# Side-chain replacements in a nanobody modelled against a PapB/FocB family regulator

## The starting design and its site

The starting design is a 123-residue nanobody (VHH) modelled against a PapB/FocB family fimbrial expression transcriptional regulator from Shewanella. The target sequence may represent one domain of that protein.

Target: MTNPRQMNYLLPGGESEKRFELLLSRTKIRSEAVIGALREIYVNGLPQDRAAARFGLDKSNLSRDMSKLEEVAATVEAIKEIDYCHLSERKILRVPVPQINPIPVK

Starting design: QVQLVESGGGLVQPGGSLRLSCAASGFTIRYSNMTWVRQAPGKGPEWIATIISEYLIEYDDSTKGRFTISRDNAKNTLYLQMTSLKPEDTALYYCAKENYYGSEPGVDSIAYRGPGTQVTVSS

Predicted complex (target, then binder):
Amino acid sequence: MTNPRQMNYLLPGGESEKRFELLLSRTKIRSEAVIGALREIYVNGLPQDRAAARFGLDKSNLSRDMSKLEEVAATVEAIKEIDYCHLSERKILRVPVPQINPIPVK
Amino acid sequence: QVQLVESGGGLVQPGGSLRLSCAASGFTIRYSNMTWVRQAPGKGPEWIATIISEYLIEYDDSTKGRFTISRDNAKNTLYLQMTSLKPEDTALYYCAKENYYGSEPGVDSIAYRGPGTQVTVSS
Repeated sequence: MTNPRQMNYLLPGGESEKRFELLLSRTKIRSEAVIGALREIYVNGLPQDRAAARFGLDKSNLSRDMSKLEEVAATVEAIKEIDYCHLSERKILRVPVPQINPIPVK
Repeated sequence: QVQLVESGGGLVQPGGSLRLSCAASGFTIRYSNMTWVRQAPGKGPEWIATIISEYLIEYDDSTKGRFTISRDNAKNTLYLQMTSLKPEDTALYYCAKENYYGSEPGVDSIAYRGPGTQVTVSS
């Protein structure tokens, strides 16, 4: 059941590997099985229930992790909207912000 | 069958550099959490760094800035570039494949290790 306040910015089967990995890097998700399932869903288009079964994951936990990744995507879109308004005011196209190294795990 | 084989160790002077390699077979390192660990005589194992993807790399504070983990997915090979080496870096260095289940982060779930390569930093 979809949360009414959730906005869907991720496209199942339509995300590039690079975009998926960048978004993932801004989460605390580290499980190899969860990352594999999310990749199958978002990069390769495998349905969520099939991904959960394939990787031996609980459906509720996988859904929670999908929501964590969606929150990152929503933040990215919010930043892009701010940046787009800034570029419109300056009438200059800005280059993308350089990629940064991942968040440390302790 | 999962296999990890380290190489590139040796004797080096303080301030020197080494690049360690870990050849992996039986699995694809691109989709695995890969880790370097070291163990000095009489000490427990010490985590150095983990690479999950090009965009998600984690380092222990003690070697951060001097050691760099990387991989070549086409060669299925993991690397540790070490610089500014100190005598306290003397240890057996081995790579490891982690095996996590569930959604929680876990740094203690090492499923496979190589036999290691010795690094000795001495005058």

Numbering is sequential along each chain and follows no antibody scheme. All structures and effects on binding are computed predictions, plausible estimates rather than measurements.

The nanobody sits across target helices and the loop carrying target R30 and S31. In CDR1, binder R30 forms salt bridges with target E17 and E21, binder Y31 rests on target R39, and binder N33 hydrogen-bonds to the backbone of target R30 and, through its own backbone, to target E32. In CDR2, S53 touches target E21, Y55 lies across target K18, E21 and L22, and L56 meets target S25. Binder I52, L56, E58 and P105 surround target R30, with E58 forming a salt bridge. In CDR3, K97 pairs with target E32 and Y100 leans on target S31.

Each step makes one replacement in the current lead, initially the starting design, and is judged against that lead.

## Charge pairs with target E32 and R30

Step 1, K97V in CDR3, ranks worse. The lysine forms a salt bridge with target E32, whereas the valine variant has no reliably predicted pose. A short hydrocarbon side chain presumably lacks both the reach and the charge to engage this glutamate, and K97 stays.

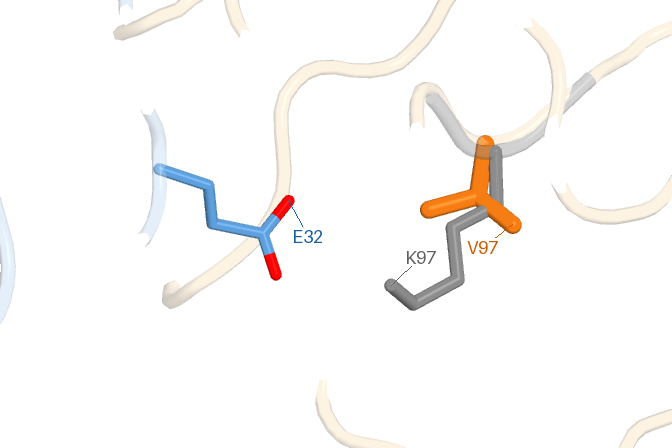
K97V near target E32, overlaid on the earlier pose, with the old side chain in gray, the new one in orange and the target in blue. Dashes in these pictures mark polar contacts in a single prediction; a bond that most other predictions lack is treated as absent in the text.

In step 2, the CDR2 replacement E58G is disfavored by the calculation. E58 lies against target R30 and pairs with its charge. Glycine offers neither surface nor charge, which may be why the complex can no longer be placed with confidence.

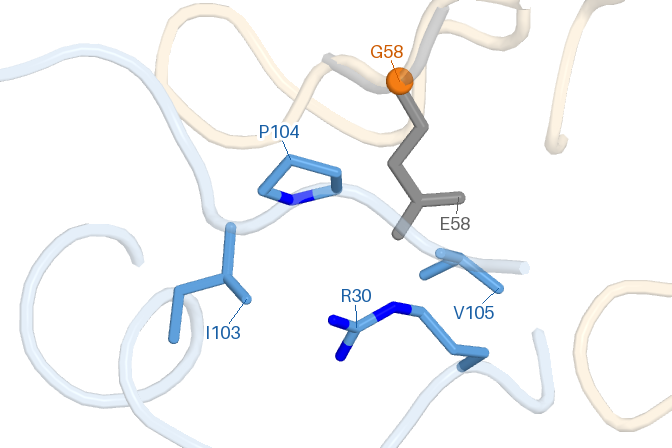
E58G overlaid on the earlier pose, with target R30, I103, P104 and V105.

Step 3, E58H, also ranks worse. Histidine has bulk and can form hydrogen bonds, yet the pose is again uncertain. Taken with the glycine result, this suggests that the negative charge facing target R30 matters more than simply filling the space. E58 is retained.

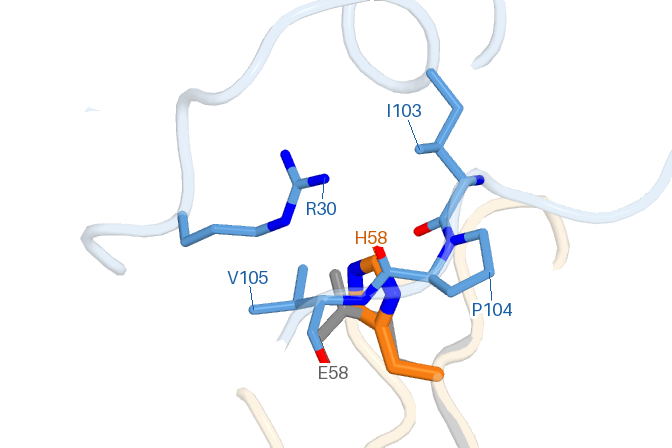
E58H superposed on the earlier pose, beside target R30, I103, P104 and V105.

## CDR1, CDR2 and the helical face

Step 4 introduces S32F in CDR1 and is predicted to be damaging. The serine only grazes target E32, while the phenylalanine variant has no dependable placement. So faint an original contact does not explain the result, and the current lead is unchanged.

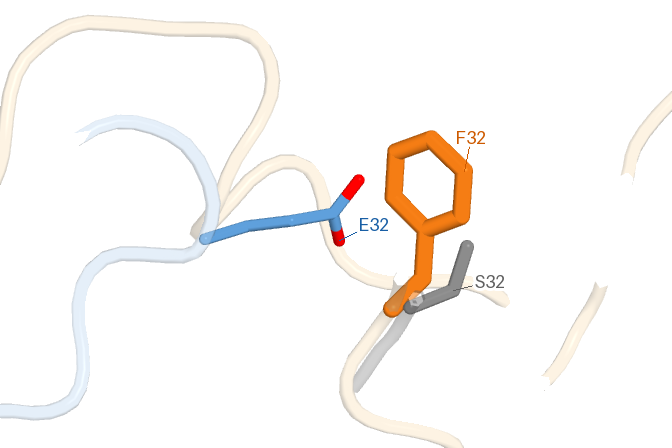
S32F laid onto the earlier pose, next to target E32.

The calculation disfavors step 5, Y55L in CDR2. The tyrosine covers target K18, E21 and L22 on one side of a helix, and with leucine the docking becomes uncertain. A broad ring may suit this surface, formed partly by the aliphatic stems of charged residues, better than a shorter branched side chain does. Y55 stays.

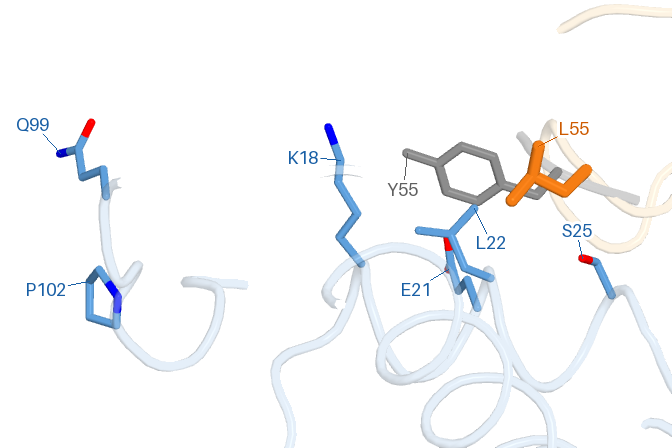
Y55L with target K18, E21, L22, S25, Q99 and P102.

Step 6, S53T in CDR2, ranks better. Threonine sits against target E21 just as serine does, while binder Y100 loses its contact with target S31. The replacement keeps the hydroxyl and adds a methyl group, which could improve the fit or restrain the loop, although no new contact accounts for the gain. The T53 variant becomes the current lead.

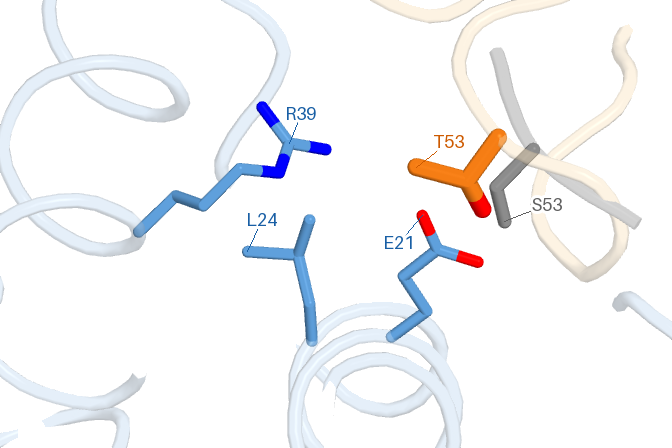
S53T with target E21, L24 and R39.

In step 7, S32Y ranks far worse. The serine's marginal contact with target E32 gives way to a complex with no reliable pose. As with phenylalanine, the ring may be hard to accommodate in this part of CDR1, and a hydroxyl at its tip provides no rescue.

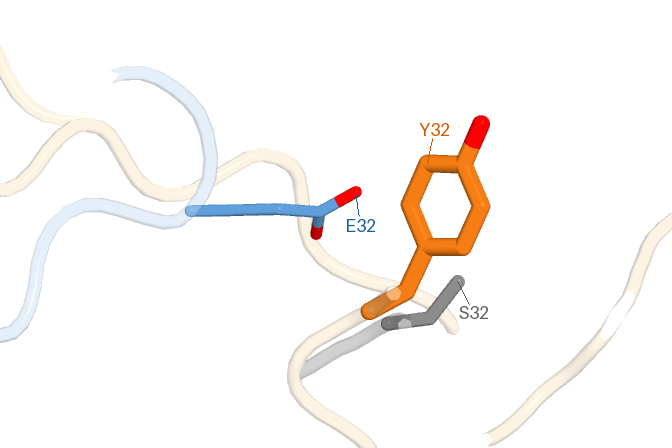
S32Y overlaid on the earlier pose, beside target E32.

Step 8, Y55N, is predicted to be strongly damaging. A small polar amide replaces the ring that spans target K18, E21 and L22, and the binder cannot be positioned confidently. Both leucine and asparagine thus fall short here, consistent with a need for the reach and flat surface of tyrosine.

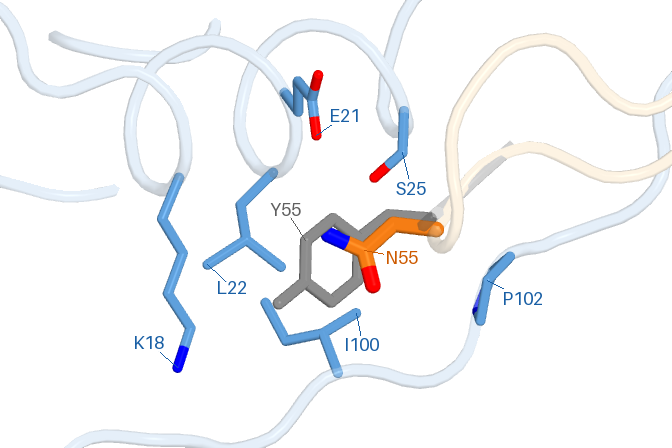
Y55N superposed on the earlier pose, with target K18, E21, L22, S25, I100 and P102.

Y59L, the CDR2 replacement in step 9, is predicted to be tolerated, ranking about level with the current lead. Neither side chain makes a persistent contact with the target, which probably explains the indifference despite the neighbouring E58. The replacement is not carried forward.

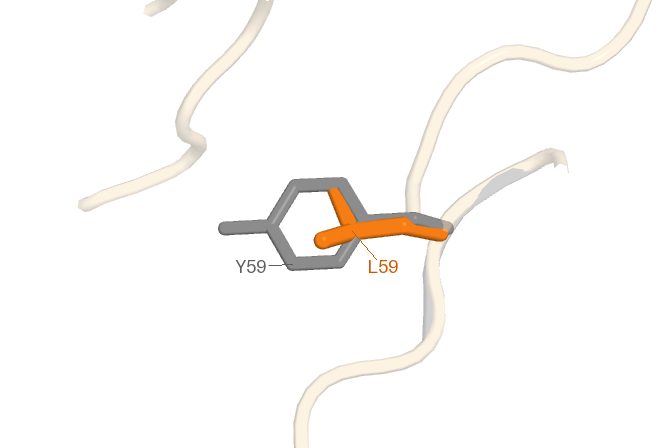
Y59L, with no target residue near enough to be drawn.

## CDR1 beside target E32, and positions in CDR2

Step 10, S32N, is strongly disfavored by the calculation. Serine brushes target E32, and the asparagine variant yields no trustworthy pose. Asparagine is polar and only modestly larger, so aromatic bulk cannot be the whole explanation for the sensitivity of this position.

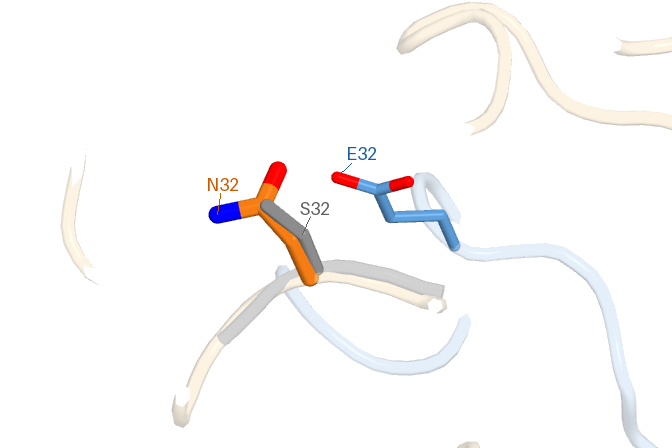
S32N beside target E32.

Step 11, S32M, likewise ranks far worse. A flexible, nonpolar side chain in place of the lightly touching serine again leaves the docking unresolved. An effect on the shape of CDR1 next to binder N33 is conceivable, but the contacts do not establish one. S32 remains.

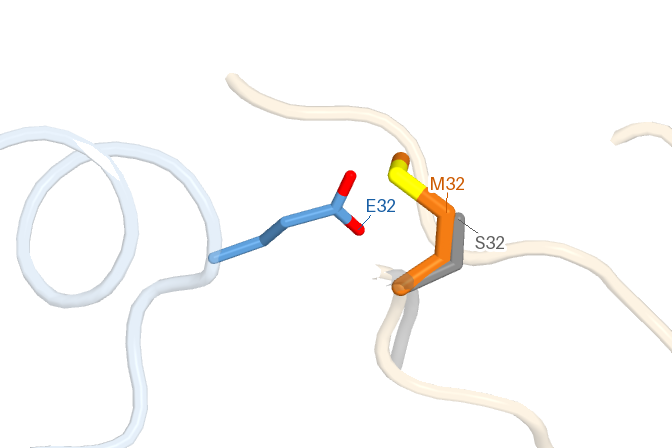
S32M laid onto the earlier pose, with target E32.

In step 12, the CDR1 replacement N33I is predicted to be damaging. Asparagine hydrogen-bonds to the backbone of target R30, lies against target E32 and bonds to that residue through its own backbone. Isoleucine keeps only the packing against E32, and the binder shifts.

In the shifted pose, binder E54 gains a backbone hydrogen bond to target E21 and binder Y101 meets target R30. However, that arginine loses its contact with binder I52 and its salt bridge with binder E58. The asparagine amide therefore appears to help hold the nanobody in register, and N33 is kept.

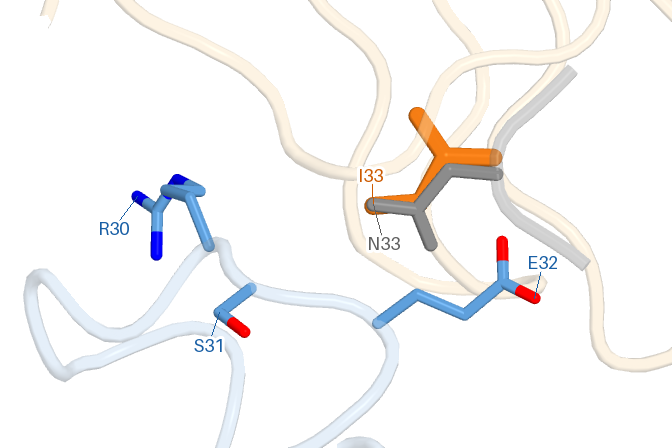
N33I with target R30, S31 and E32.

Step 13, Y59R, ranks about the same as the current lead. Like tyrosine and leucine, arginine finds no lasting partner on the target, so even a change of charge seems to matter little here. The current lead keeps Y59.

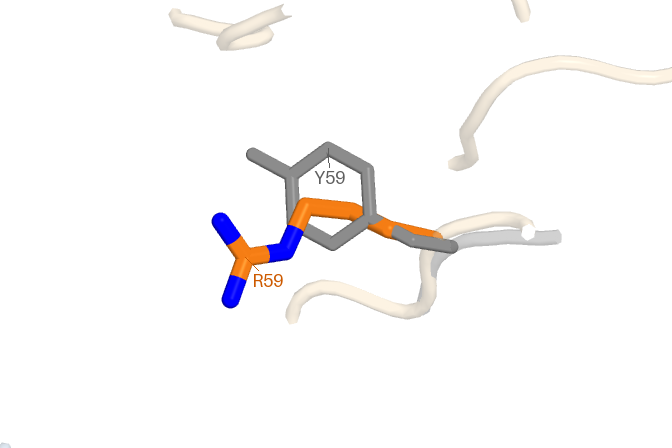
Y59R, with no target residue within drawing range.

The calculation strongly disfavors T53Y in step 14. Threonine fits against target E21, but the tyrosine variant has no well-defined placement. Since serine and threonine both occupy this site, a likely reading is that the space against the helix admits a small side chain and excludes a large ring.

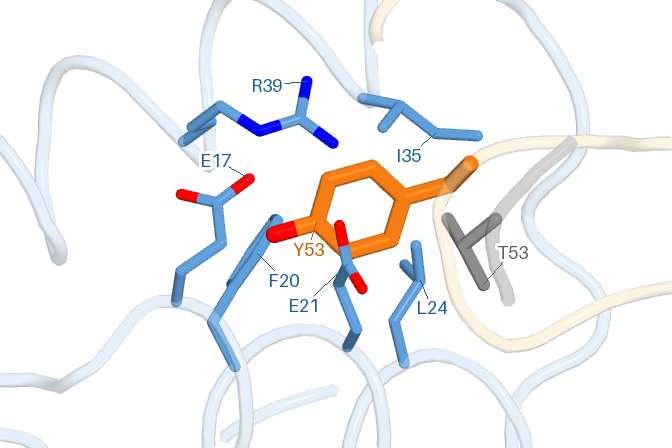
T53Y overlaid on the earlier pose, among target E17, F20, E21, L24, I35 and R39.

## CDR3 against target S31 to A33

Step 15, G102A in CDR3, ranks far better. The residue itself hardly engages the target: glycine skims target S31, E32 and A33, and alanine skims target R30, S31 and E32. The larger changes are at its neighbours. Binder Y100 gains a backbone-to-backbone hydrogen bond with target E32, while binder Y101 bonds to the backbone of target F55 and settles against target L57.

Alanine allows fewer backbone conformations than glycine, so it may bias CDR3 toward a shape that presents these neighbours to the target. A102 joins T53 in the current lead.

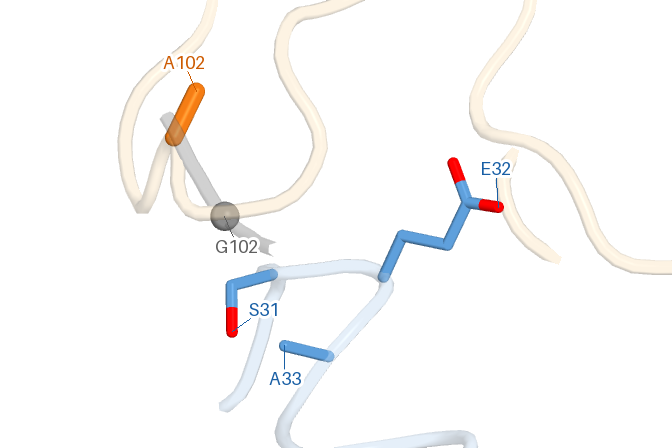
G102A with target S31, E32 and A33.

In step 16, Y100P is predicted to be advantageous. In the current lead, the tyrosine lies against target E32 and A33 and shares backbone hydrogen bonds with both. Proline preserves those bonds and the packing on E32, gives up the packing on A33, and adds a backbone hydrogen bond to target S31.

Proline has no backbone NH, but its carbonyl can still accept hydrogen bonds. Its ring plausibly holds that carbonyl in a useful orientation, suggesting that backbone geometry counts for more here than aromatic surface. P100 is carried forward.

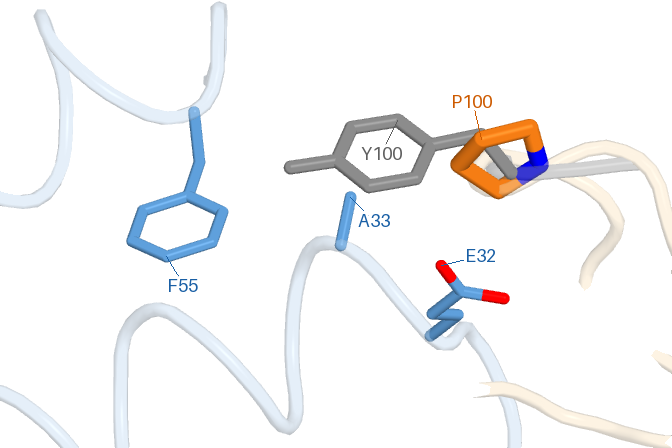
Y100P with target E32, A33 and F55.

## Polar contacts around target R30, E32 and F55

Step 17, N33G, ranks far worse. Glycine retains the backbone hydrogen bond to target E32 but loses the packing there and the bond to the backbone of target R30. A new contact between binder L56 and target L24 does not compensate. Both isoleucine and glycine forfeit the bond to target R30, which points to the asparagine amide as the important feature.

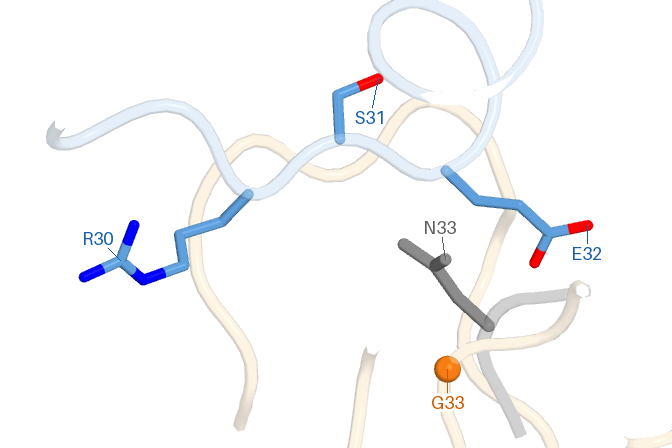
N33G with target R30, S31 and E32.

Step 18, Y101Q in CDR3, is predicted to be tolerated, with essentially no change in rank. Glutamine maintains the hydrogen bond to the backbone of target F55 but lacks the ring's contacts with target A33 and L57. Elsewhere, binder P105 comes to rest against target R30. The hydrogen bond may matter more than the ring, or the added contact may offset the loss. Y101 stays in the current lead.

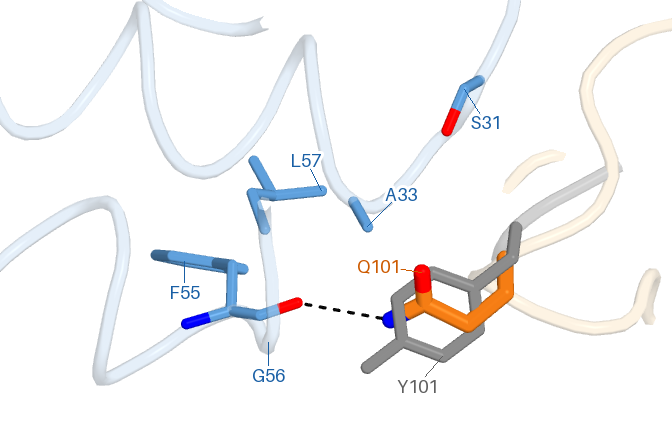
Y101Q with target S31, A33, F55, G56 and L57.

In step 19, S32R ranks about the same as the current lead. Where serine scarcely reaches target E32, arginine lies against it and forms a salt bridge. Meanwhile, binder R30 loses its salt bridges with target E17 and E21, along with its potentially repulsive approach to target R39. These changes may roughly cancel, and the replacement is not kept.

Size alone evidently does not govern binder position 32. Arginine may be accommodated because of its charge, but it is also the only replacement here tested with the altered CDR3, so the two influences cannot be separated.

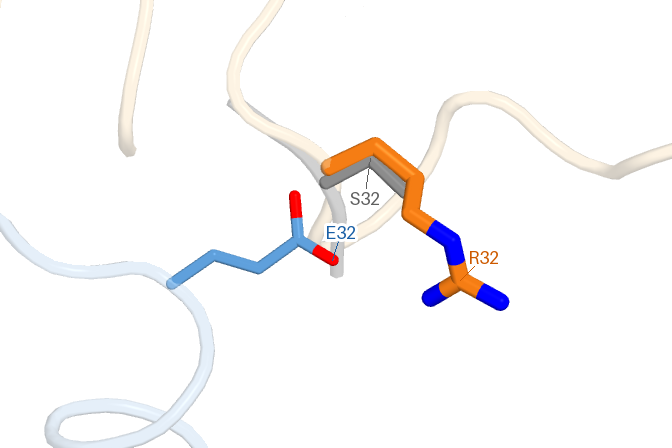
S32R beside target E32.

## The interface as a whole

The best design of the series carries S53T, Y100P and G102A. It ranks far better than the starting design, and its interface is predicted with confidence.

Final design: QVQLVESGGGLVQPGGSLRLSCAASGFTIRYSNMTWVRQAPGKGPEWIATIITEYLIEYDDSTKGRFTISRDNAKNTLYLQMTSLKPEDTALYYCAKENPYASEPGVDSIAYRGPGTQVTVSS

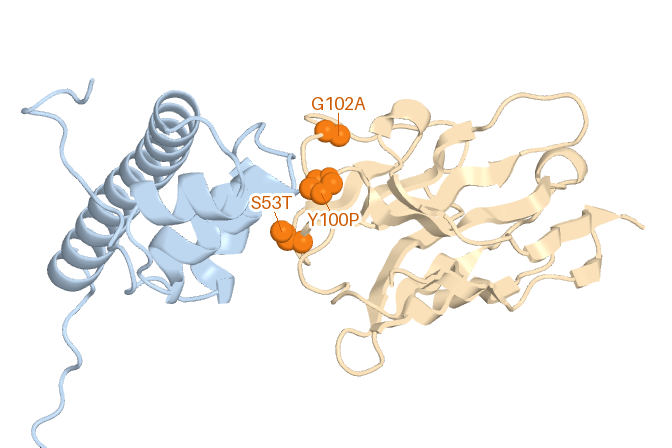
The final complex, with the target in pale blue, the binder in pale orange and the side chains that differ from the start as orange spheres.

The predictions favor a binder that grips the target segment from R30 to A33 through complementary charges and backbone hydrogen bonds. This calls for a glutamate at binder position 58 facing target R30, with I52 and L56 alongside, a lysine at 97 facing target E32, and an asparagine at 33 to reach the target backbone. Against the helix around target E21, they favor a broad tyrosine at binder position 55 and a small residue at 53, with threonine ahead of serine.

In CDR3, the calculation prefers proline at 100 and alanine at 102, probably because they restrain the loop. Binder position 101 accepts either tyrosine or glutamine as a hydrogen-bond donor to target F55, and position 59 is indifferent to the replacements tested. The predictions argue against removing the charges at binder positions 58 and 97, the amide at 33 or the ring at 55. They also disfavor a bulky ring at 53 and larger uncharged side chains at 32, where serine remains the conservative choice.